The target is a bacterial protein with a carboxymuconolactone decarboxylase-like domain. Its binding site is a mostly helical surface where hydrophobic patches lie among charged and polar side chains.

Target sequence: MRLQPLPADQWDEATRQALSAMRGADTNNALSTLAHHPALAKSFLRFNVHLLMTSTLPPRIRELAILRVAHRRQCAYEWSHHVRMAKDEGITDDQIAAMQRGEAADAFDQAVITGVDELDEKSELSDQTWAALGERLNDQQRMDFVFTVGCYALLAMAFNTFGIQLEHAEQH

Starting sequence of the 64-residue minibinder: MTEEELDNKSFTGLTEEDFEEMIKEFAEYAEKAKNPSLKEFTEFYVSFLFFLYATYQKQERKKQ

The two are predicted to dock like this:
């Protein structure tokens, strides 16, 4: 671990009291690590929260794409947190395993996999993949798809480089 | 990171209004989120913004 999470006991008293009514704020290692660079954290959170909360991309498709990125980039932190979110969207264990294999039974899920792979390898969707995604996604949704893949590739690079650990591993 | 180390972090380009807007907006998202894991994650964002805001306010007071 190159950057340590900022422990909650180093937060001032007013901050701790304001946060005590909120769930698990002091146990998120990614956010606690971003505290090293407040200006970066502020800009990143505005972008990231759009992709999670106001994105036009259907939540199921968002989570499939993120899982494929996390697998390809070997980012255990991203993978672990987004498996939980994926299950809450109704994504099955078999569908999660498909993101690891790179082969899905559903043709549209396969287009999602292929799109992530092309963006990660070539920084460009092929005409065929653009059209395949277009069977169910409009222009804005495909823009959100591309930016989601890019954001989580960026996050995988950051989390792996900083050595961010899963919160469970730190509680042993 | 110690409180002293955090006090020395640069908040250049950030304003009190930036924090207030983000905290209000993210708190609304956390309240409305239906996915339980996403709700938890968004609540972490709100908590983190309060932490940064408190640190920012301490730095601004030292400039007076």
């Amino acid at each position: 671990m190159r950057l340590q999470p900022l422990p909650a006991d180093q937060w001032d008293e007013a901050t701790r009291q304001a946060l005590s009514a909120m769930r698990g704020a002091d146990t998120n290692n990614a956010l606690s690590t971003l505290a090293h660079h407040p200006a970066l954290a502020k800009s990143f959170l505005r972008f990231n929260v759009h992709l999670l909360m106001t994105s036009t991309l259907p939540p199921r498709i968002r989570e499939l794409a993120i899982l494929r990125v996390a697998h390809r980039r070997q980012c255990a932190y991203e993978w672990s947190h987004h498996v939980r979110m994926a299950k809450d969207e109704g994504i099955t264990d078999d569908q999660i395993a498909a993101m690891q294999r790179g082969e899905a039974a559903d043709a549209f899920d396969q287009a999602v996999i292929t799109g992530v792979d092309e963006l990660d390898e070539k920084s460009e969707l092929s005409d065929q993949t653009w059209a395949a995604l277009g069977e169910r996604l409009n222009d804005q949704q495909r823009m959100d798809f591309v930016f989601t893949v890019g954001c989580y590739a960026l996050l995988a690079m950051a989390f792996n480089t900083f050595g961010i650990q899963l919160e469970h591993a730190e509680q042993h | 990171m110690t409180e002293e180390e955090l006090d020395n972090k640069s908040f250049t380009g950030l304003t009190e209004e930036d924090f207030e807007e983000m905290i209000k907006e993210f708190a609304e998202y956390a309240e409305k989120a239906k996915n339980p894991s996403l709700k938890e994650f968004t609540e972490f964002y709100v908590s983190f913004l309060f932490f940064l805001y408190a640190t920012y306010q301490k730095q601004e007071r030292k400039k007076q």

All structures and binding effects here are computed, not measured, and may be mistaken. Each trial edits the best design so far, called the parent sequence, and is compared with it.

## Trial 1: Y29S

Variant Y29S has lower predicted affinity than the parent sequence and is set aside. In the binder's second helix, Tyr29 rests against target Val49, Met53 and Thr54. Serine is probably too small and polar to cover this patch, although the variant cannot be placed reliably enough to inspect its contacts.

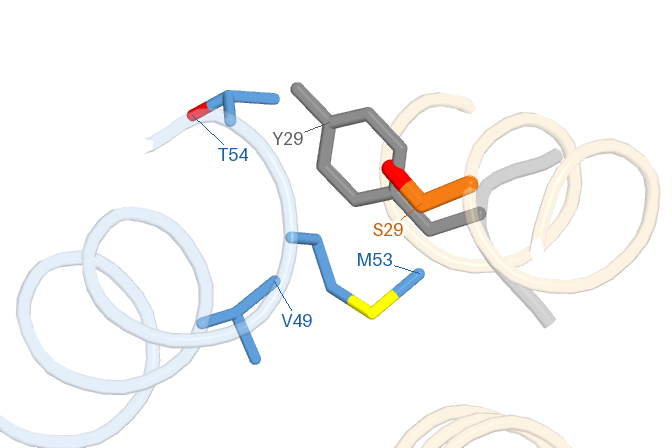
Y29S beside target Val49, Met53 and Thr54, with the old side chain gray, the new one orange and target residues blue. These views use one predicted model apiece and draw its polar contacts as dashes; the text follows the consensus of the predictions, so the two can differ.

## Trial 2: M22L

The model says M22L weakens the interface, so methionine stays. Binder Met22, also in the second helix, lies along target Lys42 and Arg46. The variant's binding geometry is uncertain, but branched leucine may fit these long side chains less well than flexible methionine.

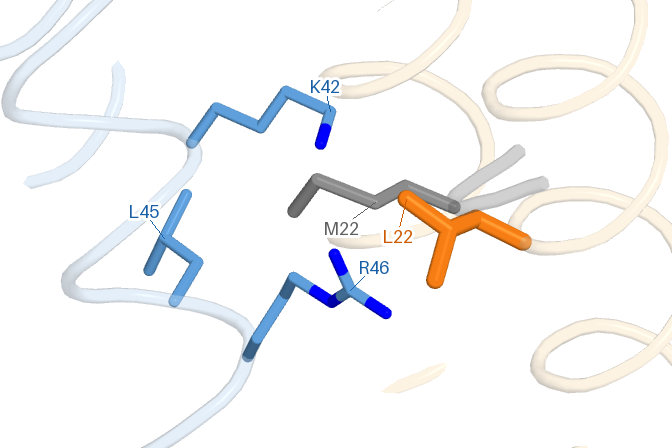
M22L with target Lys42, Leu45 and Arg46.

## Trial 3: L14W

After L14W, predicted binding moves sharply upward. Leu14, in a binder loop, touches target Pro38, Ala39 and Lys42. Tryptophan keeps the Lys42 contact and hydrogen-bonds to the Pro38 backbone, while the backbone of binder Gly13 gains a hydrogen bond to target Lys42. The indole ring offers both a broad face and a donor that leucine's side chain lacks, which plausibly anchors the loop. L14W enters the parent sequence.

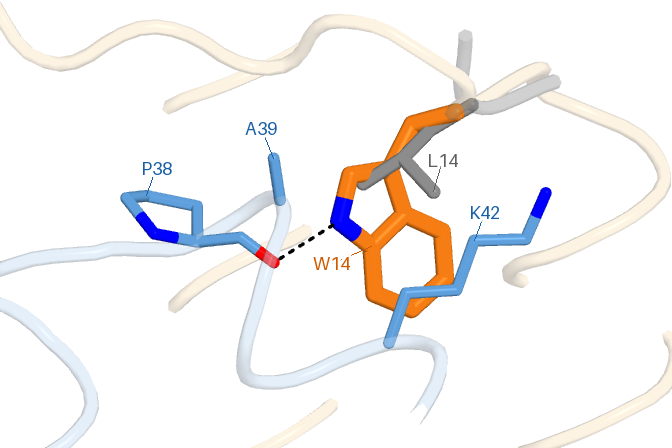
L14W with target Pro38, Ala39 and Lys42.

## Trial 4: L38A/T42R

Variant L38A/T42R is predicted to be affinity-lowering and is dropped. In the binder's third helix, Leu38 nestles among target Leu52, Met53 and Met85, whereas alanine makes no lasting contact. Binder Arg42 reaches target Met53 better than threonine does, but binder Asn35 loses its hydrogen bonds to target Met85 and Glu89. Lost hydrophobic packing is a likely cause, though arginine may contribute.

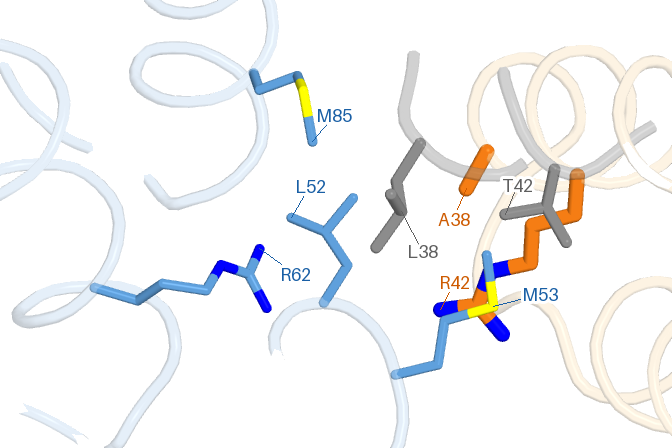
L38A/T42R with target Leu52, Met53, Arg62 and Met85.

## Trial 5: E43K/F48R

The model estimates that E43K/F48R greatly diminishes binding, and neither edit is kept. On the third helix, binder Glu43 touches target Met22, and binder Phe48 sits among target Leu31, Ser32, Leu34, Ala35 and Leu45. No dependable structure emerges for the variant. Burying a charge in that largely hydrophobic pocket is probably costly, but the effect of E43K cannot be separated.

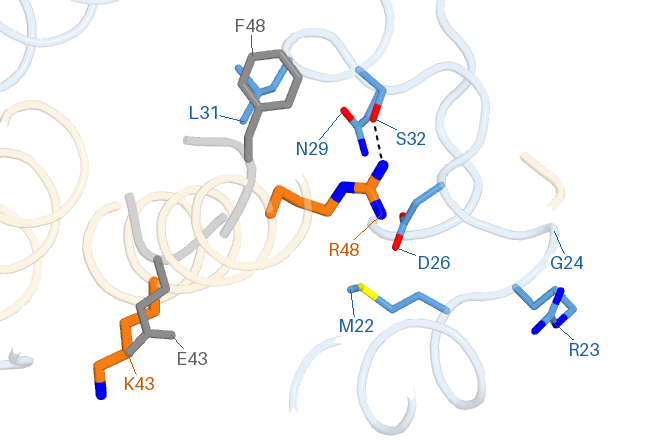
E43K/F48R with target Met22, Arg23, Leu31 and Ser32.

## Trial 6: K9L/F44Q

Variant K9L/F44Q has higher predicted affinity than the parent sequence. In the binder's loop, Leu9 touches target His36 and Pro38, as lysine does. In the third helix, Phe44 lies against target Trp11, Thr27, Asn28 and Leu31, while glutamine concentrates on Asn28 and hydrogen-bonds to it. An amide may suit this polar target loop better than a ring, though either edit could supply the gain. Both are carried forward.

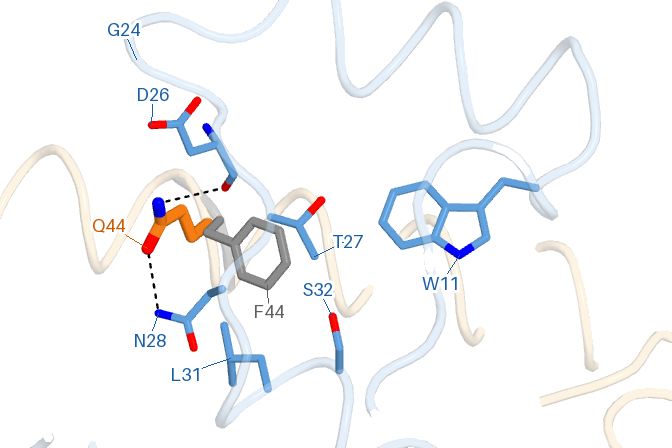
F44Q with target Trp11, Thr27, Asn28 and Leu31.

## Trial 7: E25I/F26S

The model says E25I/F26S leaves the interface about as strong, so the parent sequence stands. In the second helix, binder Glu25 forms a salt bridge with target Arg46, and binder Phe26 meets target Leu45 and Val49. Neither replacement holds a contact. Binder Phe41 shifts to other partners, but the contacts do not clearly explain why these losses are tolerated.

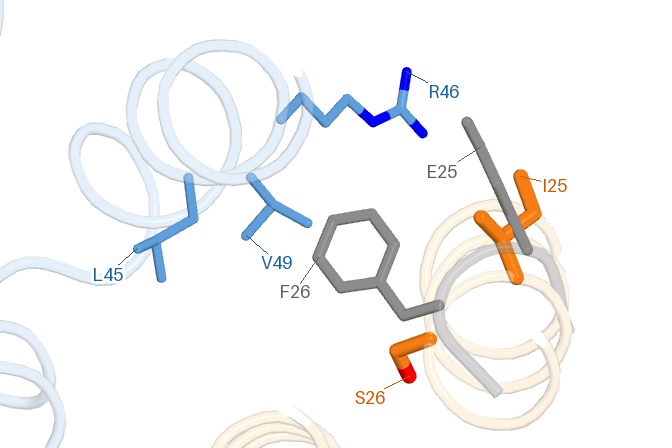
E25I/F26S with target Leu45, Arg46 and Val49.

## Trial 8: L38W/K39Q

After L38W/K39Q, modelled binding moves downward, and the pair is discarded. Binder Trp38 retains leucine's contacts with target Leu52, Met53 and Met85, reaches Arg62 and hydrogen-bonds to Glu89. Binder position 39 has no persistent partner before or after. Contacts disappear elsewhere, including that of binder Ala33 with target Met53, suggesting that the bulky ring disturbs the surrounding fit.

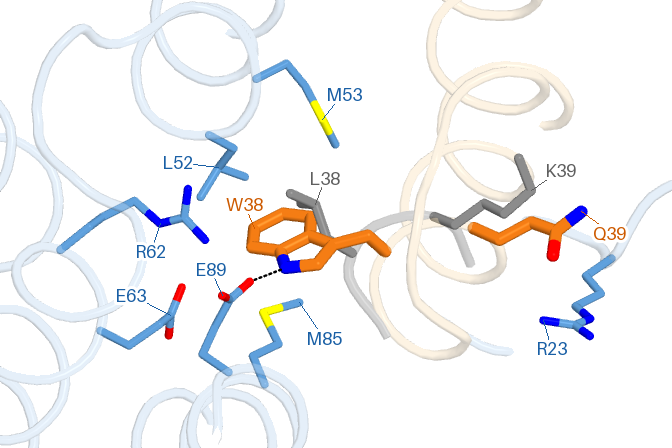
L38W/K39Q with target Leu52, Met53, Arg62, Met85 and Glu89.

## Trial 9: E21R/E43D

Variant E21R/E43D is predicted to be affinity-preserving and is not adopted. Binder position 21, in the second helix, only grazes target Arg46 with either charge. Binder Asp43 turns glutamate's marginal contact with target Arg23 into a salt bridge. Such a pairing may earn little because water already solvates the separate charges well.

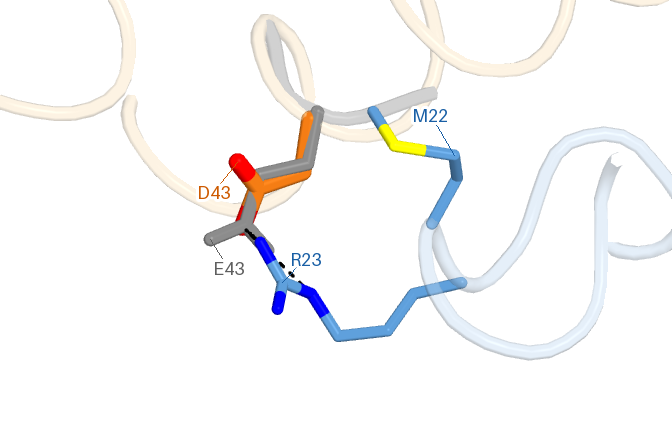
E43D with target Met22 and Arg23.

## Trial 10: A33F

The model estimates that A33F diminishes binding, so alanine remains. Binder Ala33, in the loop before the third helix, touches target Met53. Phenylalanine also reaches target Leu52, but binder Met1 and Phe51 lose contact with target Ala35 and Thr15, respectively. The larger side chain may gain local surface by shifting how the whole binder sits.

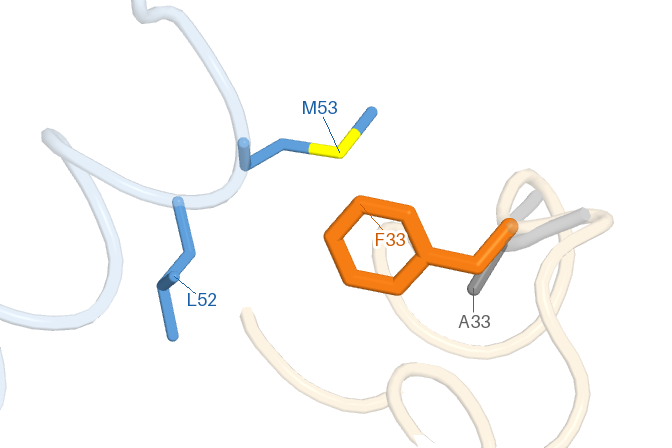
A33F with target Leu52 and Met53.

## Trial 11: S10N

Variant S10N has a predicted affinity similar to that of the parent sequence, which is retained. Binder loop residue Ser10 brushes target Pro38 and Ala39, and asparagine forms a backbone-to-backbone hydrogen bond with Ala39. That bond does not use the new amide, so the side chain may matter little here.

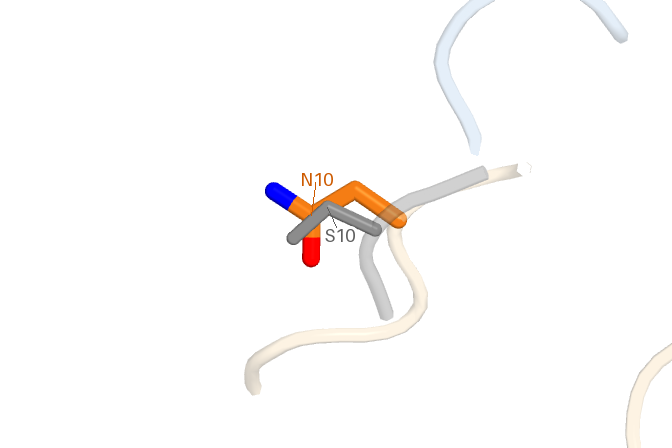
S10N, with no target residue near enough to be drawn.

## Trial 12: P36E/E43S

The model says P36E/E43S leaves binding essentially intact, and the parent sequence is unchanged. At the start of the binder's third helix, Pro36 leans on target Asp88, which glutamate scarcely reaches. Binder Ser43 gives up glutamate's faint contacts with target Met22 and Arg23. Both positions appear peripheral.

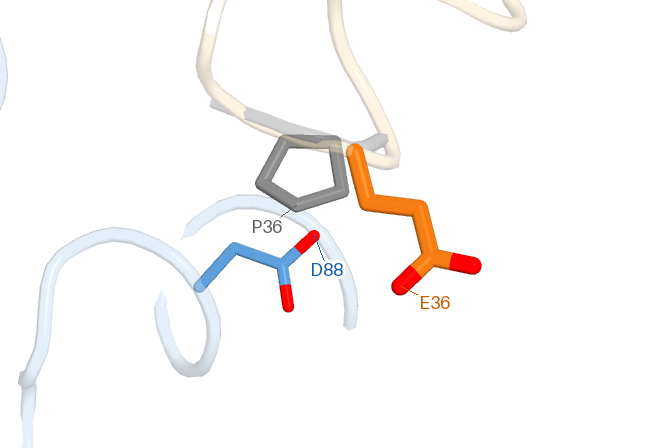
P36E with target Asp88.

## Trial 13: F41L/T42L

After F41L/T42L, computed binding moves upward. In the third helix, binder Phe41 touches target His81 and Met85, and leucine keeps only Met85. Binder Leu42 settles against target Met53, which threonine merely skims. Aliphatic side chains plausibly fit well against these flexible methionines, although neither edit is tested alone. Both join the parent sequence.

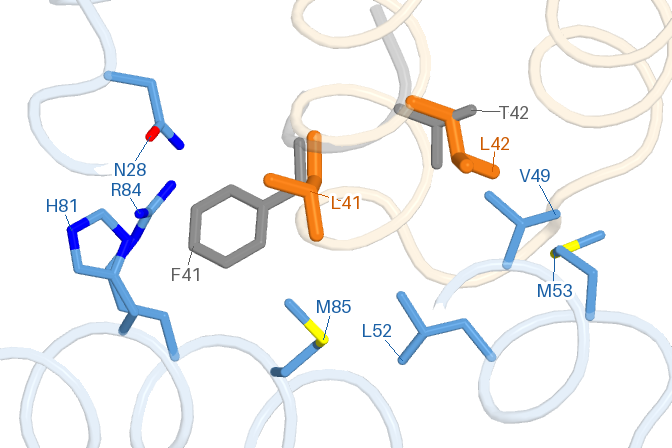
F41L/T42L with target Met53, His81 and Met85.

## Trial 14: E40K/F50A

Variant E40K/F50A is predicted to preserve affinity and is not carried forward. In the third helix, binder Lys40 forfeits glutamate's salt bridge with target Arg84, while binder position 50 has no regular contact as either residue. Neither the bridge nor the ring seems essential.

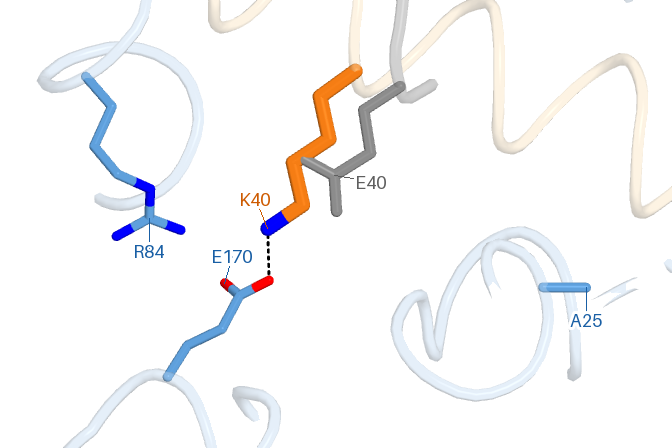
E40K with target Ala25, Arg84 and Glu170.

## Trial 15: L38I

The model estimates that L38I does not appreciably change binding, so leucine stays. Binder Leu38 here touches target Leu52 and Met53, whereas isoleucine meets target Met85. Taken with the alanine and tryptophan variants, this suggests that moderate hydrophobic bulk matters more than the exact partner.

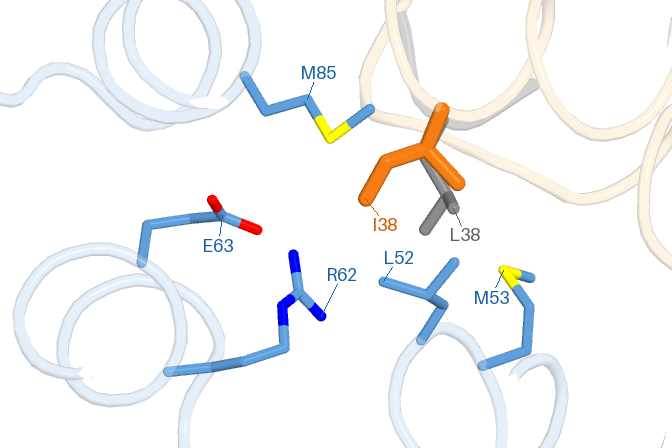
L38I with target Leu52, Met53 and Met85.

## Trial 16: F26V/Q44V

Variant F26V/Q44V has lower predicted affinity and is set aside. Binder Val26 loses phenylalanine's contact with target Leu45 and hardly reaches Val49. Binder Val44 trades the hydrogen bond to target Asn28 for a nonpolar contact with Leu31. Since trial 7 tolerates removal of binder Phe26, the lost hydrogen bond is the likelier cause, though it is not isolated.

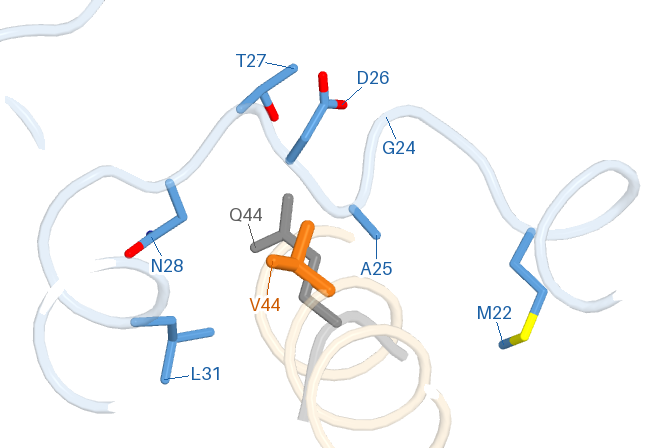
Q44V with target Thr27, Asn28 and Leu31.

## Trial 17: E21M/N35E

The model says E21M/N35E leaves interface strength about the same, and neither edit is kept. Binder position 21 remains without a stable contact. Binder loop residue Asn35 touches target Asp88 and hydrogen-bonds to Glu89 and the Met85 backbone. Glutamate loses those bonds and lies against both acidic residues, with its charge close to Glu89. The contacts do not explain the absence of a penalty.

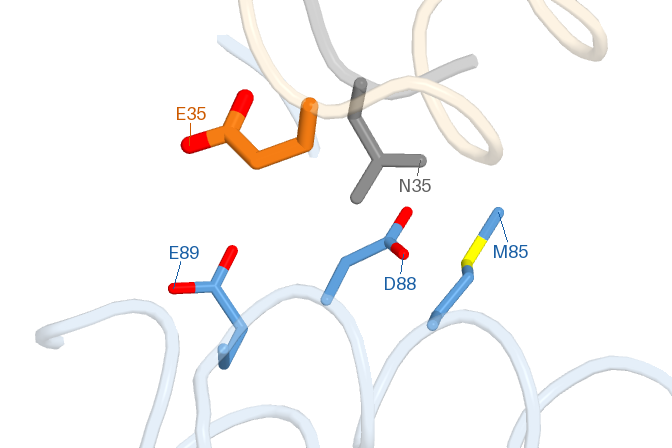
N35E with target Met85, Asp88 and Glu89.

## The resulting design

The best design overall carries K9L/L14W/F41L/T42L/F44Q. It is predicted to bind far better than the starting sequence, and its interface is modelled with confidence.

Final sequence: MTEEELDNLSFTGWTEEDFEEMIKEFAEYAEKAKNPSLKELLEQYVSFLFFLYATYQKQERKKQ

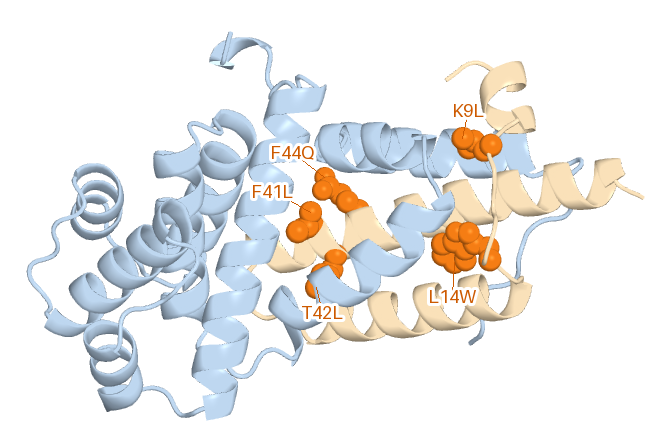
The final complex, with the target pale blue, the binder pale orange and side chains that differ from the start as orange spheres.

## What the target wants from a binder

The predictions most clearly favor tryptophan at binder position 14, where it can lie against target Lys42 and hydrogen-bond to the Pro38 backbone. They also favor keeping the binder's flexible Met22 along target Lys42 and Arg46, and its aromatic Tyr29 over target Val49 and Met53.

On the less direct evidence of paired edits, they favor binder Phe48 in the pocket around target Leu31 and Leu34, and medium aliphatic side chains at binder positions 38, 41 and 42, facing target Met53 and Met85. The same caution applies to binder Leu9 beside target His36 and Pro38, and to binder Gln44 as a hydrogen-bonding partner for target Asn28.

The predictions disfavor serine at binder position 29, leucine at 22 and a bulky ring at 33, and probably also a charge at 48, valine at 44 and very small or very large residues at 38. Variants that add or remove salt bridges at binder positions 25, 40 and 43 otherwise show little change, so side-chain fit and well-placed hydrogen bonds appear to matter more than extra charge pairs.